The binder covered a surface formed mainly by β-strands on the DotI/IcmL family type IV secretion protein of Klebsiella pneumoniae, where hydrophobic side chains lay among polar and charged ones.

Target sequence: MMDFANRTMIKSLSLNFVNYENQLTSVRGDFSAEGYVSFRKALSDSGLLKDISEKRLNVKLSTTPGTLITEGLIRGTKTYAWQYRIPVTVQLVGQAQDYRPQPYDLMVQVRRVKEDEDPRGIQVAQAILKPRNY

Starting minibinder, 83 residues: SNLRTEYVYLKVKVKDGKALEPEEVLKKYPKDIIEKLAKEAGLSLEADAEKLSKYVGKVLSILIPGKDPNIATYLIENTFVDD

Structure prediction before any mutation:
């Protein structure tokens, strides 16, 4: 599950200013409906989407090994989930200059889903991007 | 602006086979949440007590591990104003 979370978040956050809308559409199938809303809110609230679109910046993402915080059944359901904390570094890369890399934590929940929802039986159900230093 | 958000994992004992509702946890364990919030935010419980006491908590997920089904883990989003 960690590998799926890492690959999905790297693919979803490594956005370029030319193609980001197509990139965001292409990753939607890796998320539950609630997860995609959570992810899009994280992009919006962090200011990354504005930096990409208005400042014509690309995102260079690097990750370090994450930690499984907990796993189990979502309360009141038979749905199994994994909760991860993944340290990442986000660098905005521009035409004139590169910005200083900034550390964030990704808080990612992966959820078991039925194979008719996704052939892998898993989707990202929550994505939170939190800065570590201001 | 001055609005900060921090995330806390709180482990709470399951009672009679049922995990407490989010509203109950937020009401019952404010001291435990504030202690963890202060640690995550790098704040002092004494010097920053007023701003910490005014946090707004929201439970984002509740997971019950199969290994220890008597414990539920609550992921709590906490928003507060930090001058």
């Amino acid at each position: 599950m960690m590998d799926f979370a890492n690959r999905t978040m790297i693919k979803s956050l490594s956005l370029n200013f030319v193609n980001y809308e197509n990139q965001l559409t292409s990753v939607r199938g890796d998320f539950s409906a609630e997860g995609y809303v959570s992810f899009r809110k994280a992009l919006s609230d962090s200011g990354l989407l504005k930096d990409i679109s208005e400042k014509r910046l690309n995102v260079k993402l690097s990750t370090t090994p994450g930690t499984l915080i907990t796993e189990g059944l979502i309360r009141g359901t038979k749905t199994y989930a994994w909760q991860y904390r993944i340290p990442v570094t986000v660098q905005l890369v521009g035409q004139a200059q590169d910005y200083r890399p900034q550390p964030y934590d990704l808080m990612v929940q992966v959820r078991r889903v039925k194979e008719d929802e996704d052939p892998r039986g898993i989707q990202v159900a929550q994505a939170i991007l939190k800065p570590r230093n201001y | 602006s001055n609005l900060r958000t921090e995330y806390v994992y709180l482990k709470v004992k399951v009672k009679d086979g049922k995990a407490l509702e989010p509203e109950e946890v937020l009401k019952k364990y404010p001291k435990d949440i504030i202690e963890k919030l202060a640690k995550e935010a790098g704040l002092s419980l004494e010097a920053d007590a007023e701003k910490l006491s005014k946090y707004v908590g929201k439970v984002l997920s509740i997971l019950i591990p199969g290994k220890d089904p008597n414990i539920a883990t609550y992921l709590i989003e906490n928003t507060f104003v930090d001058d």

At the outset, Y7 and Y9 on the binder's first strand rested against a patch that included target I69, Q83, M107 and I128. Its second strand made backbone hydrogen bonds with target L73 and R75, while binder E6 and E21 formed salt bridges with target K130 and R75, respectively. All structures here were modeled, so every effect on binding is a prediction rather than a measurement. Each variant was built on and compared with the reference, the best design up to that point.

The substitution Y7S ranked worse than the starting design. The tyrosine had lain against target M107, I128 and K130, whereas serine only grazed M107 and K130. Binder E40 gained a salt bridge to target K130, but this apparently did not make up for removing a broad ring from a largely nonpolar patch.

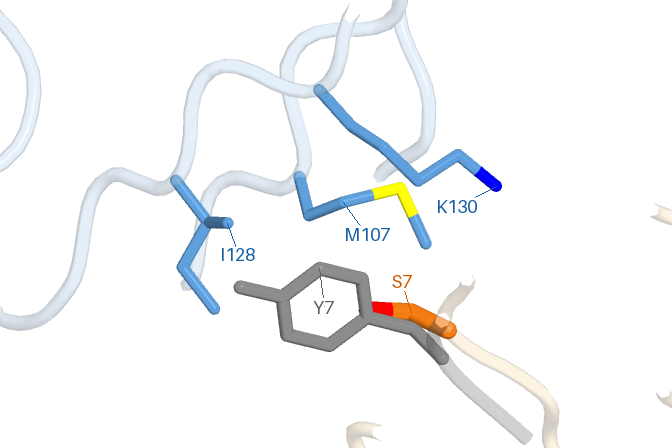
Y7S beside target M107, I128 and K130, with the old side chain in gray, the new one in orange and target residues in blue. Dashes in these pictures mark polar contacts in a single prediction; the description keeps to bonds found in a majority of the models.

E40I, in the binder's first helix, was predicted to impair binding severely. The glutamate had made only marginal contact with target R85, yet with isoleucine the binder could not be placed reliably on the target. Losing an acid near the arginine may have mattered, although so slight a contact did not explain the size of the effect.

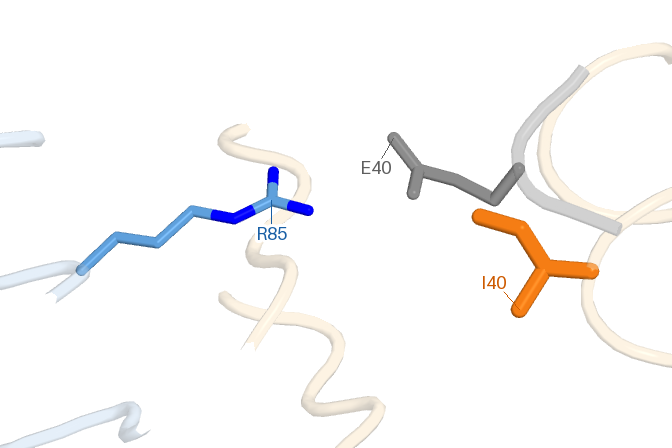
E40I near target R85, with the variant laid onto the earlier design's pose.

With V25A, in the same helix, predicted affinity rose, and the variant became the reference. Neither residue kept a steady contact with the target. Elsewhere, binder K11 gained a hydrogen bond to the backbone of target I69, the backbone of binder A19 bonded to target R75, and binder L63 met target E71. The benefit was presumably indirect, perhaps through a small change in how the helix settled within the binder.

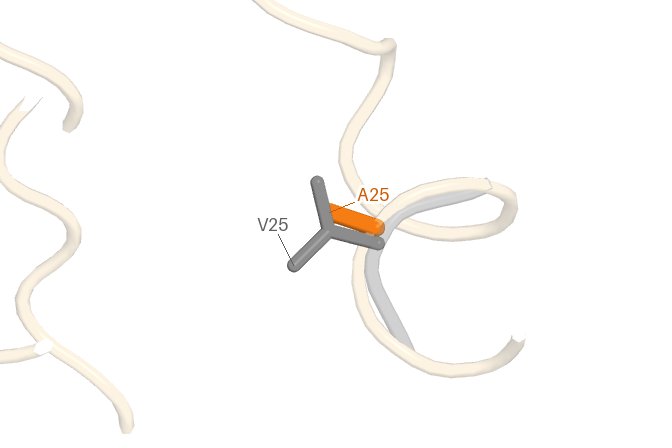
V25A, with no target residue close enough to be drawn.

L75F, on the binder's third strand, was superior by the score and was carried forward. Leucine had scarcely reached target Q83, Q126 and I128, while phenylalanine lay against M107, Q126 and I128. Its longer reach probably let it engage a surface that leucine had left mostly unused.

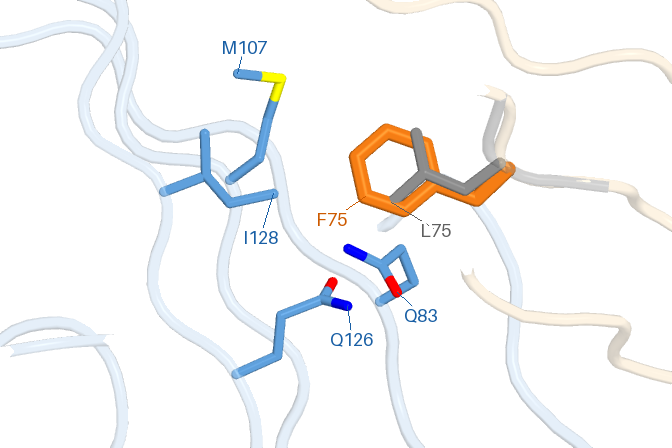
L75F among target Q83, M107, Q126 and I128.

The second-strand variant I62E was far less likely to bind, by the model. Isoleucine had both leaned against target R75 and shared a backbone hydrogen bond with it. A glutamate beside an arginine might seem attractive, but no dependable arrangement of the complex emerged. The β-branched, nonpolar isoleucine may have been needed to support the strand and to cover the arginine's aliphatic stem.

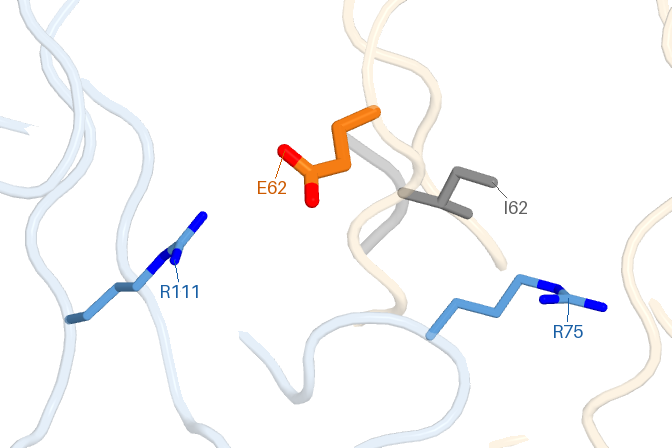
I62E near target R75 and R111, with the variant laid onto the earlier design's pose.

P65D, at the end of that strand, was predicted to improve binding and joined V25A+L75F in the reference. Aspartate, like proline, only brushed target T70, E71 and G72. However, neighboring binder G66 gained a backbone hydrogen bond with target E71, while binder I64 ceased to rest on target R75. Relief of proline's backbone constraint plausibly allowed the strand pairing to extend.

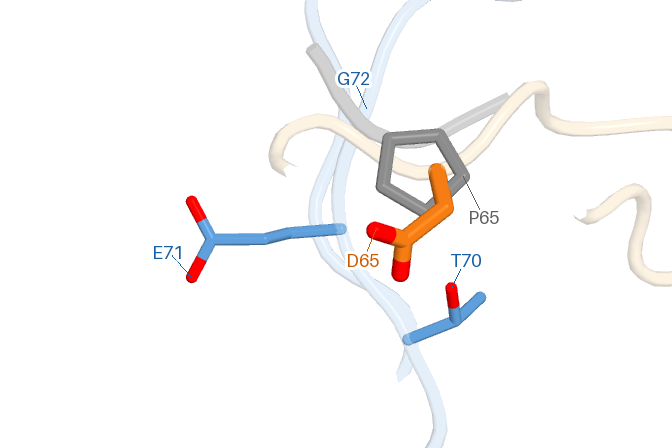
P65D alongside target T70, E71 and G72.

With T5L, on the first strand, predicted affinity fell sharply. Threonine had made glancing contact with target K130, and leucine did no more with target P131. The clearer changes lay elsewhere: binder Y9 lost its packing against target Q83, and binder E40 lost the salt bridge it had by then formed with target R85. Replacing a strand-favoring threonine may have disturbed how the binder sat on the surface.

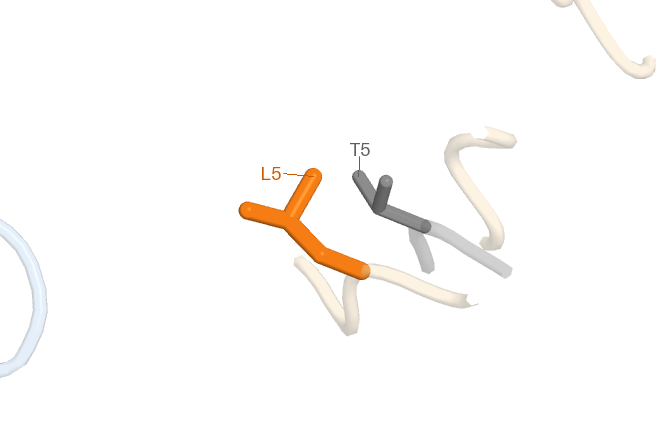
T5L, with no target residue near enough to appear.

I64L left the ranking essentially unchanged, so the reference kept isoleucine. Both residues made the same backbone hydrogen bond with target L73, an interaction that did not appear to depend on where the side chain branched.

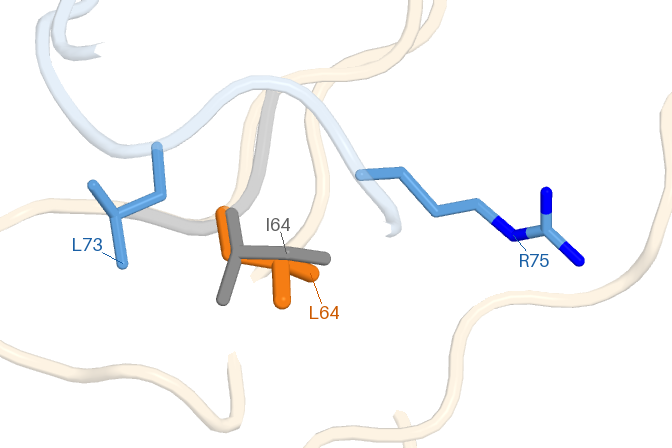
I64L beside target L73 and R75.

E21Y, in a binder loop, ranked far worse. The glutamate's salt bridge to target R75 disappeared, and the neutral tyrosine found no lasting partner. Although binder I64 regained contact with R75, the salt bridges from binder E6 to target K130 and from binder E40 to target R85 were lost, as was the packing of binder Y7 against target M107. These scattered losses suggested that the charge pair had helped to position the whole binder.

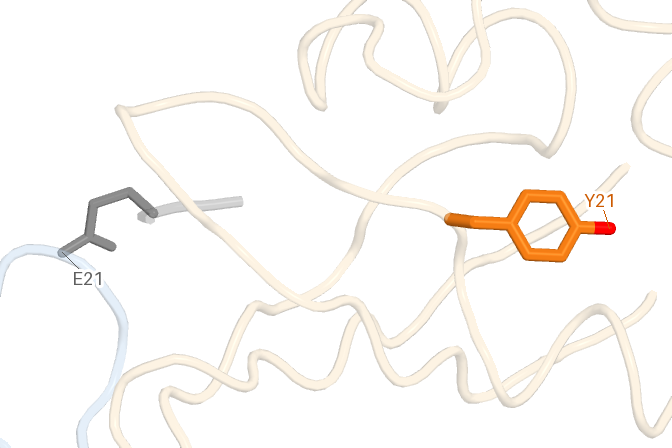
E21Y, with the old binder laid onto the new pose and no target residue close enough to be drawn.

L63W, on the second strand, was inferior by the score. Leucine had sat against target T70, E71 and A81, and tryptophan added I74, W82, Q83 and Q109. At the same time, binder F75 lost its packing against target M107 and Q126. The bulky indole seemed to gain its local contacts at the expense of the neighboring fit.

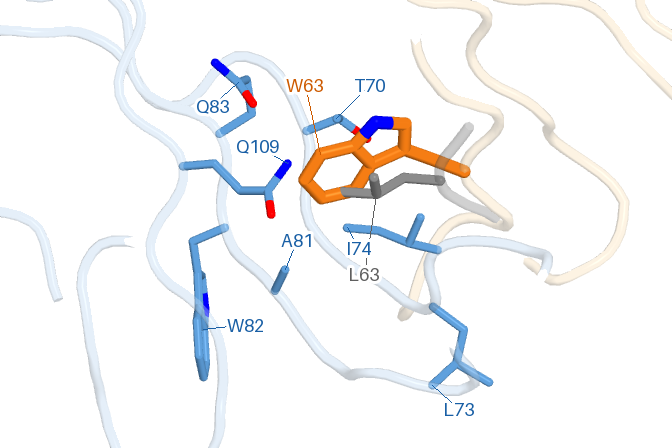
L63W among target T70, I74, A81, W82, Q83 and Q109.

K11N made no appreciable difference to predicted binding and was not retained. Lysine had donated a hydrogen bond to the backbone of target I69, whereas asparagine had no persistent target contact. That bond probably contributed little, as is common when a flexible side chain can bond equally well to water.

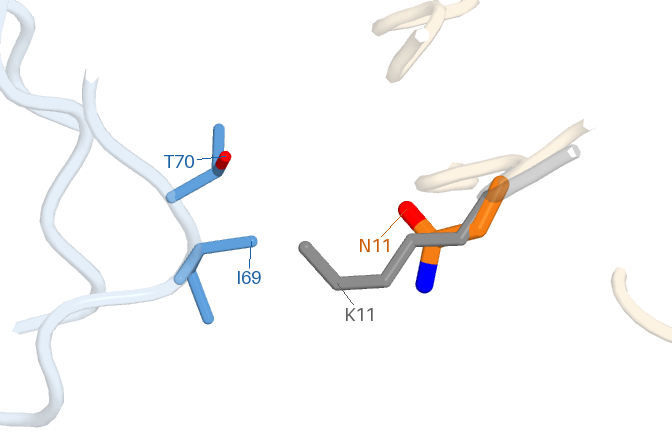
K11N near target I69 and T70.

S61P, on the second strand, was predicted to impair binding. Serine had lightly touched target Q83 and Q109, and proline made similarly faint contact with Q109, R111 and Q126. Target R75 even gained a hydrogen bond from the backbone of binder L20 and packing from binder I64, so the contacts did not account for the result. Proline, with its restricted backbone and missing amide hydrogen, may have suited the strand poorly.

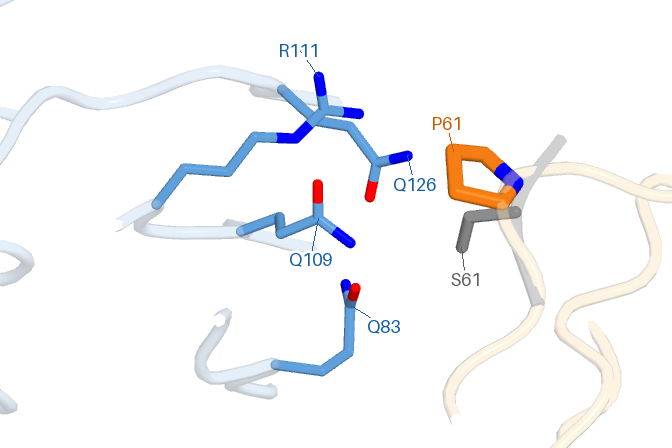
S61P with target Q83, Q109, R111 and Q126.

L63Y ranked about level with the reference, which kept leucine. Tyrosine lay against target T70, I74, A81, Q83 and Q109 and hydrogen-bonded to both glutamines, while binder F75 gained contact with Q83. The site thus accommodated this ring better than tryptophan's, but the cost of taking polar groups out of water may have offset the added bonds.

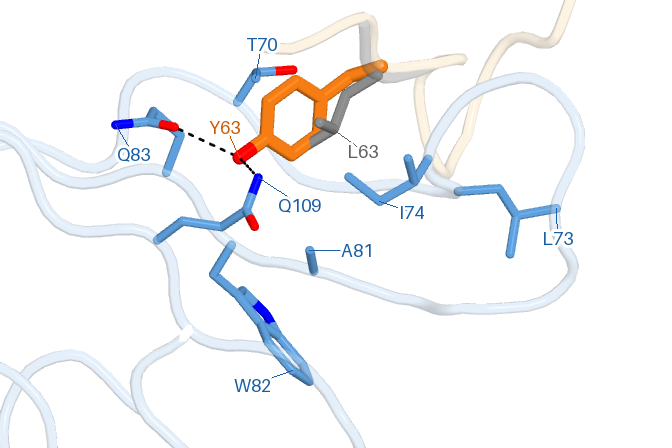
L63Y among target T70, I74, A81, Q83 and Q109.

With I64Y, predicted affinity held roughly steady, and the reference was unchanged. Tyrosine preserved the backbone hydrogen bond to target L73 and added packing against target R75. Together with I64L, this implied that the position contributed chiefly through its main chain.

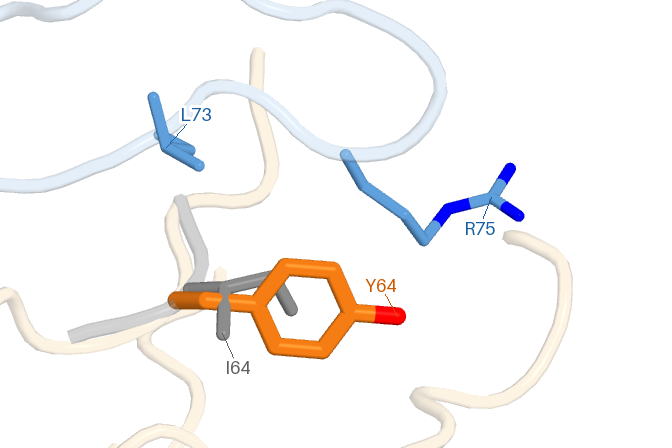
I64Y beside target L73 and R75.

F75Q ranked better and became the new reference. Phenylalanine's packing against target M107, Q126 and I128 gave way to a hydrogen bond from glutamine to Q126. Binder S61 also gained a hydrogen bond to target Q109. Against this, hydrogen bonds from binder Y9 to target Q83 and from binder K11 to target I69 were lost, and binder E40 came close to the like-charged target D105. Both phenylalanine and glutamine engaged Q126, which leucine had hardly reached, so reaching this polar part of the surface may have mattered more than hydrophobicity.

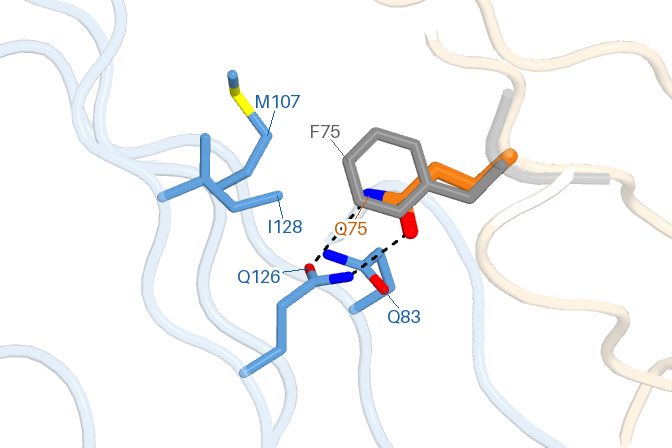
F75Q among target Q83, M107, Q126 and I128.

L63K made the design much less likely to bind, by the model. Leucine had nestled against target T70, E71, I74 and A81, but lysine held no steady contact. The binder shifted on the target, breaking the bond from its S61 to target Q109 and also separating its E40 from target D105. A charged side chain was probably too costly to bury in a site that had accepted leucine and tyrosine.

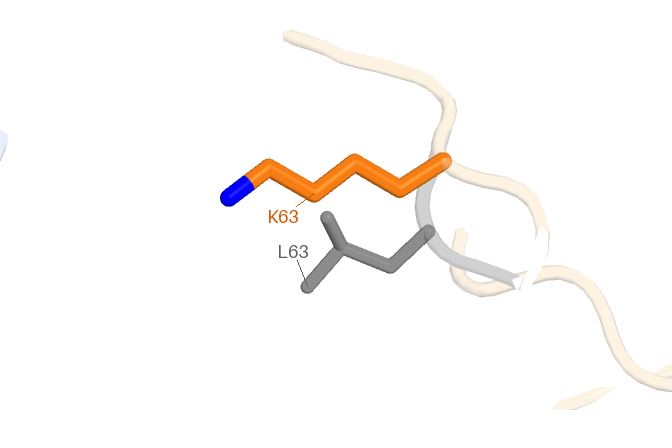
L63K, with the old binder laid onto the new pose and no target residue within drawing range.

P22I, in the first helix, was far inferior by the score. Proline had only skimmed target R75, and isoleucine made no sustained contact. However, adjacent binder E21 lost its salt bridge to R75, and binder E40 parted from target R85 and D105. Proline often suits the start of a helix, and here it may have held the preceding glutamate in place.

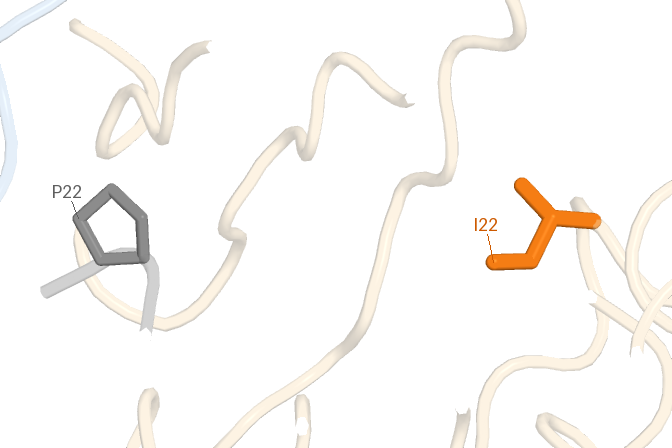
P22I, with the old binder laid onto the new pose and no target residue near enough to appear.

The best design overall carried V25A+P65D+L75Q, the last reached by way of phenylalanine. It ranked far better than the starting design, and its interface was predicted with confidence.

Final sequence: SNLRTEYVYLKVKVKDGKALEPEEALKKYPKDIIEKLAKEAGLSLEADAEKLSKYVGKVLSILIDGKDPNIATYQIENTFVDD

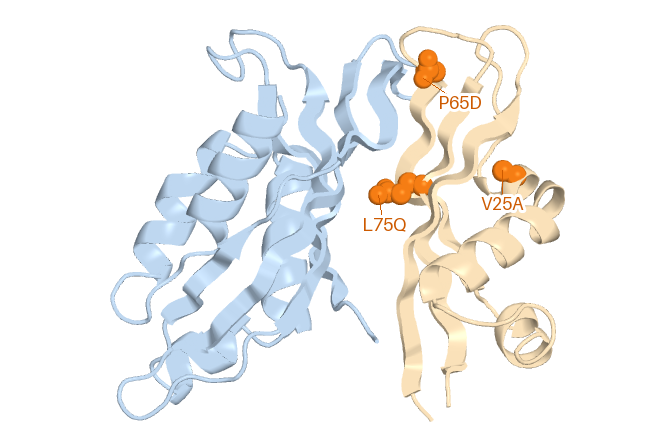
The whole final complex, with the target in pale blue, the binder in pale orange and side chains that differ from the start as orange spheres.

Against this target, the predictions favored backbone pairing of binder I62, I64 and G66 with target R75, L73 and E71, respectively. Beside that pairing, they favored a nonpolar isoleucine at binder position 62, leucine or tyrosine at 63, and an aromatic ring at 7 over target M107 and I128, while 64 tolerated both replacements tried. Glutamates at binder positions 21 and 40 complemented target R75 and R85. Binder E6, Y9 and T73 also lined the interface, though they were never varied. Position 75 did best with a glutamine bonded to target Q126, and alanine at 25 appeared to help from outside the interface.

The predictions disfavored shrinking binder Y7 to serine, replacing E21 or E40 with bulky neutral residues, placing glutamate at 62, putting lysine or tryptophan at 63, and exchanging T5 for leucine. Proline's value depended on its setting: it was preferred at binder position 22, but ranked below serine at 61 and aspartate at 65 in the pairing strand. Additional contacts alone did not reliably raise predicted affinity.